Scientist: What surface does this antibody Fv cover on its target, a DUF982 domain-containing protein from Mesorhizobium?
Target: MMEAVFPSRTYLSSDDLDMLTRIFADHCQAFRIPAGPEQDDVARLIMVLFISGTDDADDIRAALTASRPVH
Starting heavy and light chains, each numbered sequentially: VH: EVQLVESGGGLVQPGGSLRLSCAASGFTSDKRAMHWVRQAPGKGLEWVASINPRRGFTYYADSVKGRFTISADTSKNTAYLQMNSLRAEDTAVYYCARESDNIDLAGALLYWGQGTLVTVSS VL: DIQMTQSPSSLSASVGDRVTITCRASQSVSNYLAWYQQKPGKAPKLLIYSASKLQSGVPSRFSGSRSGTDFTLTISSLQPEDFATYYCQQMTLYYGLIVTFGQGTKVEIK

Computed backbone of the complex, before any changes:
């Protein structure tokens, strides 16, 4: 049983940040996503996935691709 | 068979405390966040709190910050909601909810328990 | 802070009608928007995920779409079992994880 106080905010290691940043850059480049609101949406999707328990890089990349509109 | 079962609801006086439990079974992973969502009588759905059980990330609605504490015991696949300093406006059915293990459904709450009623009344 | 403004609050419709329900986000949000159906005394049931994708076992008369911050649930031909309350839900990031529900739309028989 864990008795430690859980943080009220997400805390990321430098390794976590490096992984998430690479996923973001690779996805935006692969799909030619323009800077601005669309890239902001990608960043939010990545963070929601990570903090909700999808923290394997390949799974995050697959979820991002699956969430794109068809066509 | 996937199942979420809430327990611990009841009648309590204002200023009192209750602890709710959400027992999860049948899931293939224990990584997914668990959520508490409440519904006051005749009202809409209101998110209360979330926990990532493995990483320990916790998040709260502004209406409950400082009064409610969410926690998890991964060895029991159970999430808890400790509710302190209860108010009449906390009266609601409390649901626990969880995402699917299928990453295609990320961001959606596929699984819900039956709900447990908390009544805060003098 | 993210608000989901759902409209209308209620509507009356006949079997066979086309029904449209809208949620508008107060600012830019993720594509993680879901639609739920809830009947009295029951937990919500997932209909649509990722704005436009139909959950398994949900009839094809239900569809979802997105235009910017506007999200729409459509029932192409209302059936007797569709009289219920409908909620949109956004999961996004704003100083941490935020899960936000619209206030609901009650669909009643005319």
């Amino acid at each position: 049983m864990m008795e430690a106080v859980f943080p009220s905010r997400t805390y990321l290691s430098s390794d976590d940040l490096d992984m998430l940043t690479r996923i973001f850059a690779d996805h935006c480049q692969a799909f030619r996503i323009p800077a601005g609101p669309e890239q902001d949406d990608v960043a939010r999707l990545i963070m929601v996935l990570f903090i909700s328990g999808t923290d394997d890089a390949d799974d995050i990349r697959a979820a991002l691709t699956a969430s794109r509109p068809v066509h | 068979e996937v199942q979420l079962v809430e327990s611990g609801g009841g009648l309590v006086q204002p200023g009192g405390s209750l602890r709710l439990s959400c027992a999860a079974s049948g899931f293939t992973s224990d990584k997914r966040a668990m959520h508490w969502v409440r519904q006051a009588p005749g009202k809409g759905l209101e998110w209360v709190a979330s926990i990532n059980p493995r990483r320990g990330f916790t998040y709260y609605a502004d209406s409950v910050k400082g009064r409610f504490t969410i926690s998890a015991d991964t060895s029991k696949n159970t999430a808890y909601l400790q509710m302190n300093s209860l108010r009449a406006e906390d009266t609601a059915v409390y649901y626990c909810a969880r995402e699917s293990d299928n990453i295609d459904l990320a961001g959606a709450l596929l699984y819900w328990g039956q709900g447990t009623l908390v009544t805060v009344s003098s | 802070d993210i608000q989901m403004t759902q409209s209308p609050s209620s509507l009356s419709a006949s079997v066979g009608d086309r029904v449209t329900i809208t949620c508008r986000a107060s600012q830019s949000v993720s594509n993680y928007l879901a639609w739920y159906q809830q009947k009295p005394g029951k937990a919500p049931k997932l209909l649509i995920y990722s704005a436009s994708k139909l959950q398994s076992g949900v009839p094809s008369r239900f569809s979802g779409s997105r235009s910017g911050t506007d999200f729409t649930l459509t029932i192409s031909s209302l059936q007797p079992e569709d009289f219920a309350t409908y909620y949109c839900q956004q999961m996004t990031l704003y100083y941490g994880l935020i899960v936000t529900f619209g206030q609901g739309t009650k669909v009643e028989i005319k």

Colleague: It covers a hydrophobic helix face at Leu45, Met47, Val48, Leu49, Phe50 and Ile51, the Gly53 to Asp55 loop, and the next helix. All structures and outcomes here are computed predictions, not measurements.

Scientist: What about leucines in place of heavy Arg55 and Gly56, asparagine in place of heavy Asp104, and tyrosine in place of light Asn31?

Colleague: That variant is computed to be unfavorable against the start, our template. In CDR-H2, Leu55 still touches target Phe50 but cannot replace arginine's salt bridges to Asp16 and Asp55. That probably outweighs Tyr31's new packing.

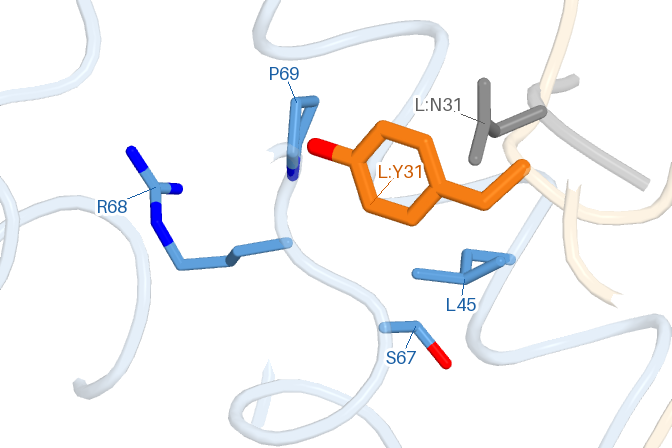
Tyrosine (orange) in place of light Asn31 (gray), with target Leu45, Ser67, Arg68 and Pro69 (blue). Here and below, any dashes link polar atoms that lie close in one sampled model; only those that persist from model to model count as bonds in the text.

Scientist: And isoleucine in place of heavy Arg32, glutamine in place of heavy Tyr59, threonine in place of heavy Asp104, and aspartate in place of light Ser30?

Colleague: These are computed to be strongly unfavorable, leaving no reliable pose. In the template, Arg32 and Tyr59 hydrogen-bond to target Thr54 and Thr10, but no single culprit is identifiable.

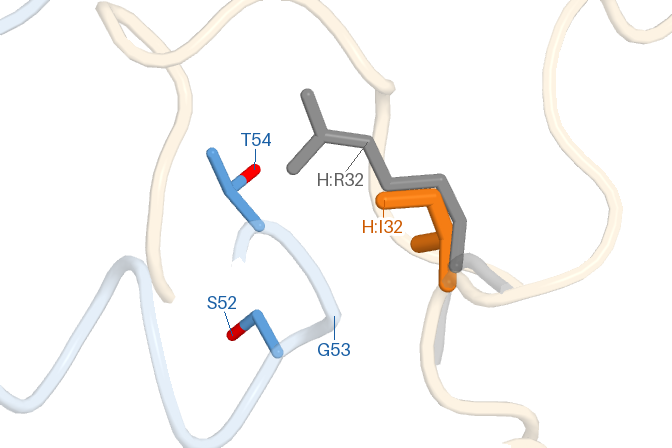
Isoleucine in place of heavy Arg32, with target Ser52, Gly53 and Thr54.

Scientist: Arginine in place of heavy Tyr59, with glycine in place of heavy Asp104?

Colleague: The pair is computed to be unfavorable, and its placement is uncertain. Asp104 only grazes the target, so losing the CDR-H2 ring against target Ile51 seems the likelier cause.

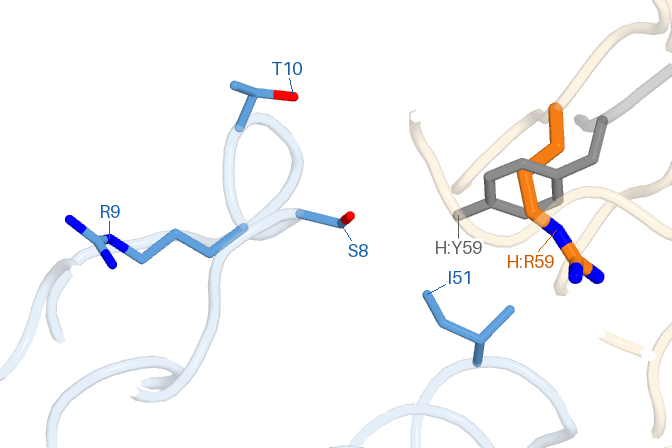
Arginine in place of heavy Tyr59, with target Thr10 and Ile51.

Scientist: Tyrosine in place of heavy Ile103, and arginine in place of light Leu97?

Colleague: The result is computed to be strongly unfavorable, with no trustworthy pose. Leu97 in CDR-L3 rests on target Val48 and Ile51, where burying a charge would probably be costly.

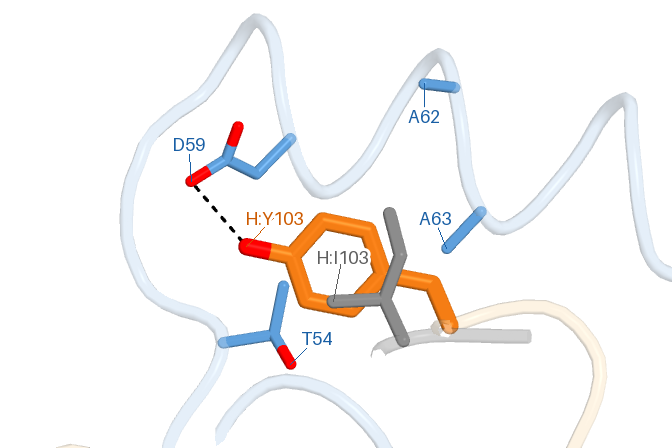
Tyrosine in place of heavy Ile103, with target Asp59, Ala62 and Ala63.

Scientist: How does tyrosine in place of light Leu93 fare?

Colleague: It is computed to be favorable and becomes the template. The CDR-L3 leucine touches only target Met47. Tyrosine also reaches Ile51 and hydrogen-bonds to Ser8 and Thr10, while its backbone bonds to Arg44. A ring with a polar tip seems suited to this hydrophobic patch's edge.

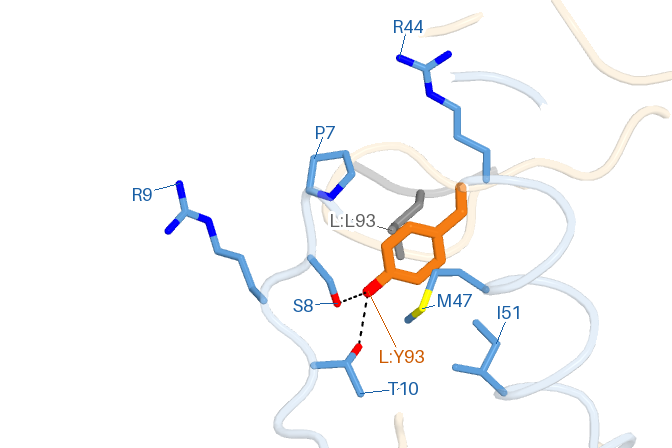
Tyrosine in place of light Leu93, with target Ser8, Thr10, Met47 and Ile51.

Scientist: Threonine in place of heavy Arg32 and, on the light chain, aspartate in place of Ser28, leucine in place of Tyr94 and arginine in place of Leu97?

Colleague: Together they are computed to be strongly unfavorable. Without a dependable pose the contacts are unknown, though arginine again replaces the leucine covering target Ile51.

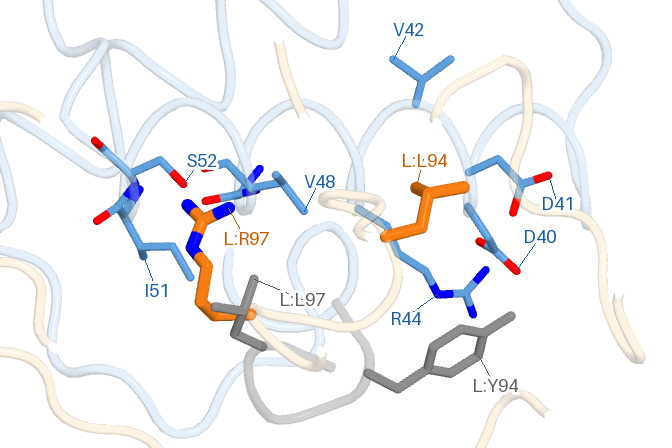
Arginine in place of light Leu97 and leucine in place of light Tyr94, overlaid on the template's pose, with target Arg44, Val48 and Ile51.

Scientist: Arginine in place of light Tyr32 and, on the heavy chain, isoleucine in place of Phe57, tyrosine in place of Ile103 and asparagine in place of Asp104?

Colleague: This set is computed to be unfavorable. In CDR-L1, Arg32 gains a hydrogen bond to target Ser67 but loses Leu49, while Ile57 in CDR-H2 loses Thr10 and Ile51. Aromatic rings may cover this face better.

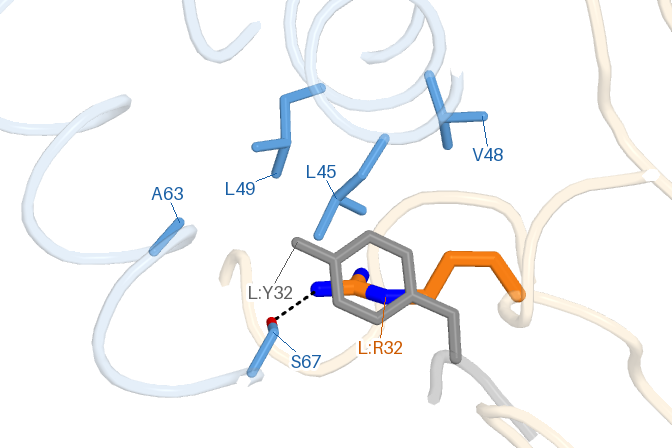
Arginine in place of light Tyr32, with target Leu45, Val48, Leu49 and Ser67.

Scientist: Histidines in place of heavy Arg32 and light Ser28?

Colleague: They are computed to be unfavorable. Both keep their hydrogen bonds, to target Thr54 and Asp41 respectively. The cost may lie elsewhere, as heavy Phe57 and Tyr59 lose target Thr10.

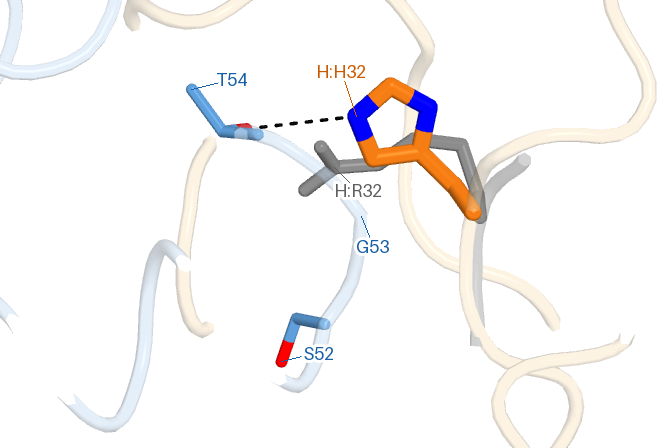
Histidine in place of heavy Arg32, with target Gly53 and Thr54.

Scientist: Serine in place of heavy Glu99, valine in place of heavy Ile103, glycine in place of light Val29, and aspartate in place of light Tyr95?

Colleague: The combination is computed to be favorable, so all four enter the template. In CDR-H3, Ser99 gives up a hydrogen bond to target Ser52, and Val103 shifts from Asp59 to Thr54 and Ala63. Light Asp95 moves from target Pro7 to Arg9, plausibly a charge match. No mutation can be credited alone.

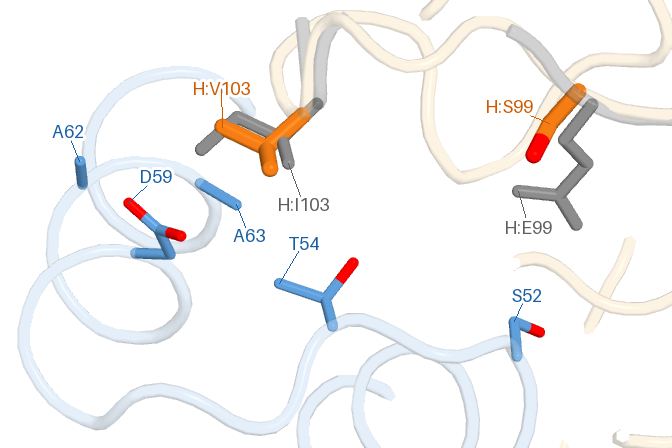
Valine in place of heavy Ile103 and serine in place of heavy Glu99, with target Ser52, Thr54, Asp59 and Ala63.

Scientist: Tyrosine in place of heavy Arg55, valine in place of heavy Tyr59, tyrosine in place of light Ser28, and leucine in place of light Ser30?

Colleague: That is computed to be strongly unfavorable. Tyr55 trades two salt bridges for one hydrogen bond to target Asp55, Val59 loses Thr10 and Ile51, and Tyr28 no longer bonds to Asp41. These losses probably add up.

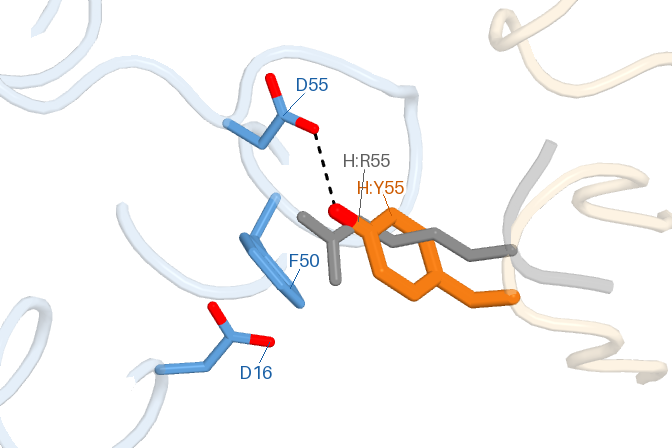
Tyrosine in place of heavy Arg55, with target Asp16, Phe50 and Asp55.

Scientist: Asparagine in place of heavy Lys31, with histidine in place of light Met91?

Colleague: The variant is computed to be unfavorable. His91 adds a hydrogen bond to target Ser52, but Asn31 in CDR-H1 exchanges the Asp55 salt bridge for a bond to Gly53's backbone. This acidic spot apparently prefers a positive charge.

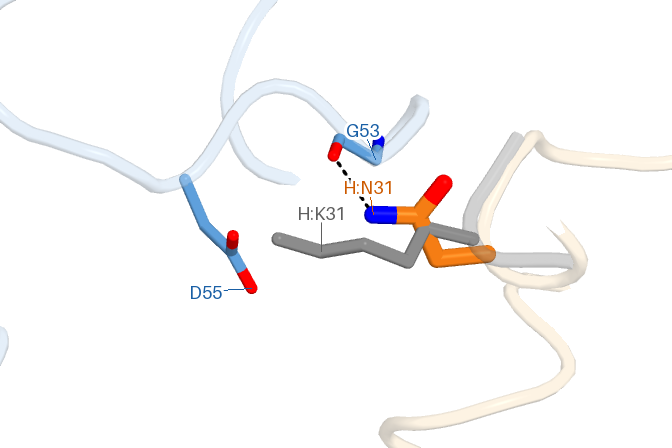
Asparagine in place of heavy Lys31, with target Gly53 and Asp55.

Scientist: Leucine in place of light Gly29, and aspartate in place of light Tyr94?

Colleague: These are computed to be roughly neutral, so the template stays. Either residue at 29 merely brushes target Asp41, and Asp94 gives up tyrosine's packing on Arg44.

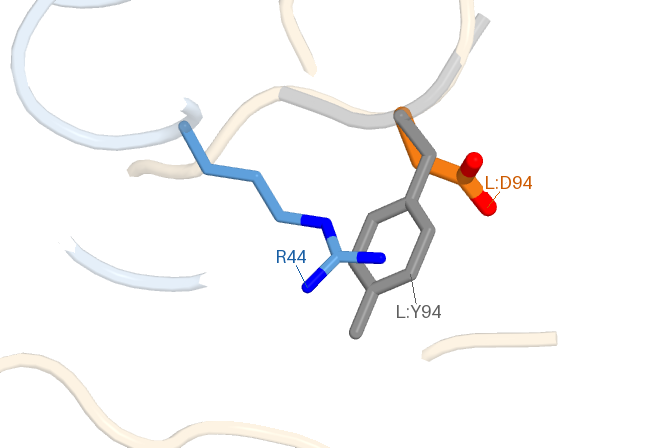
Aspartate in place of light Tyr94, with target Arg44.

Scientist: Valines in place of heavy Asn52 and light Met91, tyrosine in place of heavy Val103, and methionine in place of heavy Asp104?

Colleague: Those are computed to be unfavorable. Tyr103 and Met104 pack along the target helix from Asp59 to Ala66, but valine cannot make Asn52's hydrogen bond to the backbone of target Ile51, a possible cause.

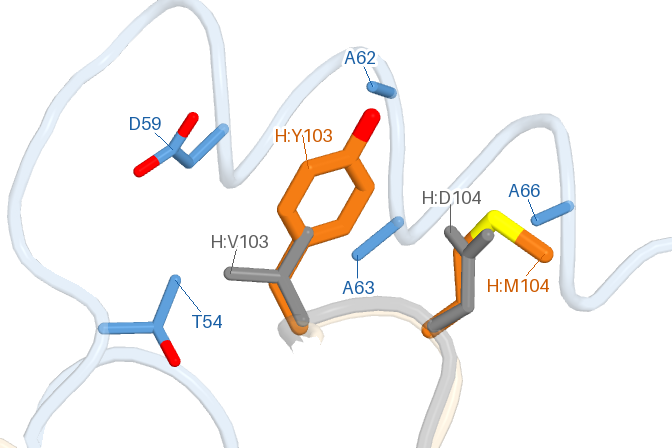
Tyrosine in place of heavy Val103 and methionine in place of heavy Asp104, with target Asp59, Ala62, Ala63 and Ala66.

Scientist: Tryptophan in place of light Lys53?

Colleague: It is computed to be about neutral and is not kept. This CDR-L2 residue retains its bond to target Ala66's backbone and adds Arg68 and Val70. Extra contact at this rim seems to bring little.

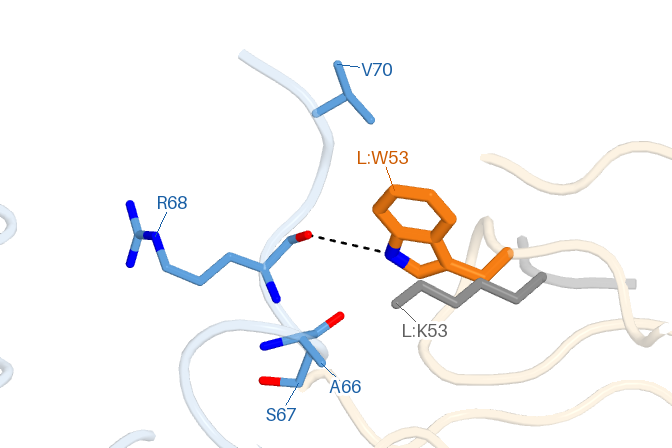
Tryptophan in place of light Lys53, with target Ala66, Arg68 and Val70.

Scientist: Aspartate in place of light Ser28, and methionine in place of light Leu97?

Colleague: The effect is computed to be negligible, leaving the template unchanged. Methionine preserves hydrophobic packing on target Ile51. Asp28 replaces a hydrogen bond with a like charge beside target Asp41, and the contacts don't explain that tolerance.

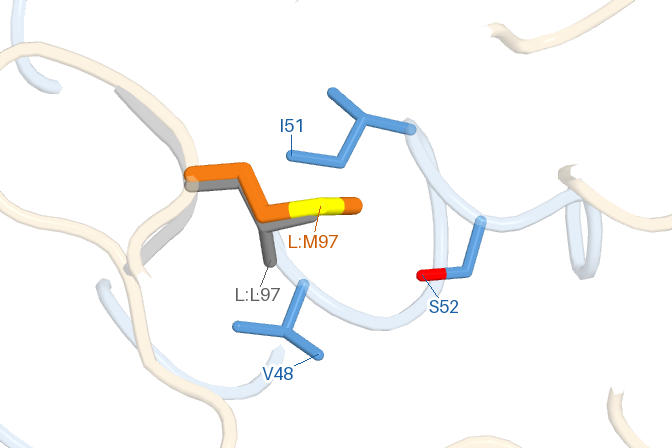
Methionine in place of light Leu97, with target Val48, Ile51 and Ser52.

Scientist: Lysine in place of heavy Arg32, and leucine in place of heavy Gly107?

Colleague: Both join the template, since the pair is computed to be favorable. Lys32 packs against target Gly53 and Thr54 instead of bonding to Gly53's backbone, and heavy Lys31 gains a salt bridge to Asp59. In CDR-H3, Leu107 reaches target Val48 and Leu49, which glycine leaves untouched. That hydrophobic cover may help, though neither mutation is isolated.

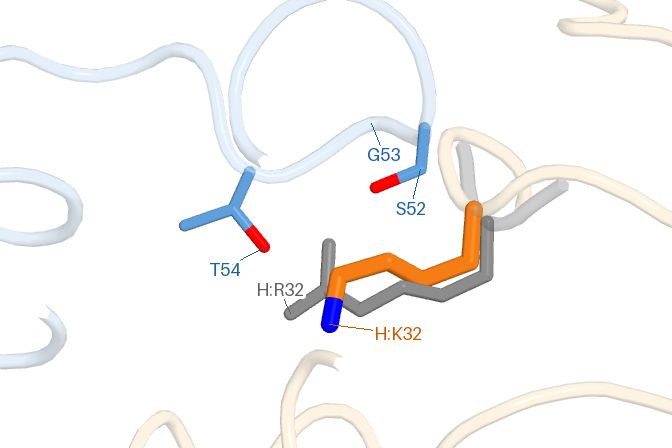
Lysine in place of heavy Arg32, with target Gly53 and Thr54.

Scientist: And aspartate in place of light Tyr94 alone?

Colleague: That is computed to be essentially neutral, so tyrosine stays. Packing on target Arg44 disappears with no salt bridge replacing it, suggesting this contact is dispensable.

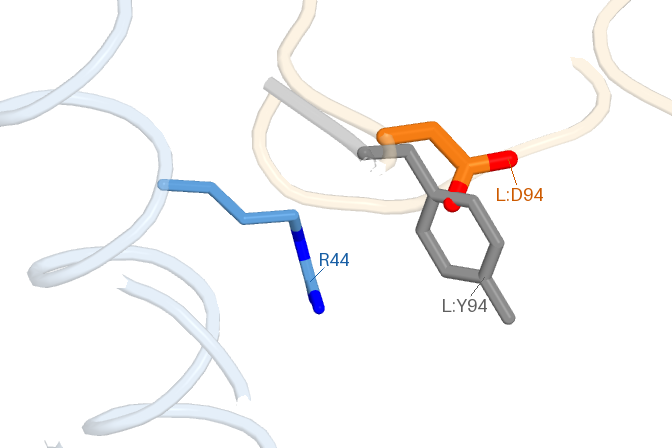
Aspartate in place of light Tyr94, with target Arg44.

Scientist: Which design is best overall?

Colleague: The current template, computed to be far more favorable than the start, with a confidently predicted interface. It carries heavy Lys32, Ser99, Val103 and Leu107, and light Gly29, Tyr93 and Asp95.
Its sequences are: VH: EVQLVESGGGLVQPGGSLRLSCAASGFTSDKKAMHWVRQAPGKGLEWVASINPRRGFTYYADSVKGRFTISADTSKNTAYLQMNSLRAEDTAVYYCARSSDNVDLALALLYWGQGTLVTVSS VL: DIQMTQSPSSLSASVGDRVTITCRASQSGSNYLAWYQQKPGKAPKLLIYSASKLQSGVPSRFSGSRSGTDFTLTISSLQPEDFATYYCQQMTYYDGLIVTFGQGTKVEIK

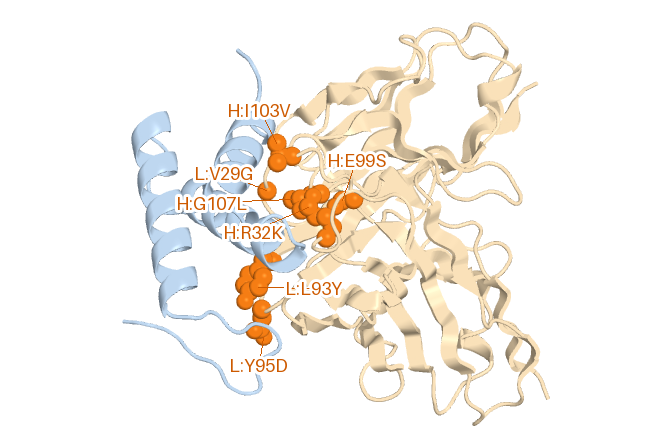
The final complex, with the target pale blue, the binder pale orange and the mutated side chains as orange spheres.

Scientist: So what does this target want?

Colleague: The predictions favor hydrophobic cover from Leu45 to Ile51, supplied by heavy Phe57, Tyr59 and Leu107 and light Tyr32, Tyr93 and Leu97. Tyrosine at light 93 has the clearest individual support. They also favor positive charges at heavy 31 and 55, facing the target's aspartates, a compact hydrophobic residue at heavy 103, and heavy Asn52's bond to the target backbone. Light 53 and 94 look tolerant. Judging from combined mutations, avoid arginine at light 97, tyrosine at heavy 103, and removing the CDR-H2 rings or the salt bridges.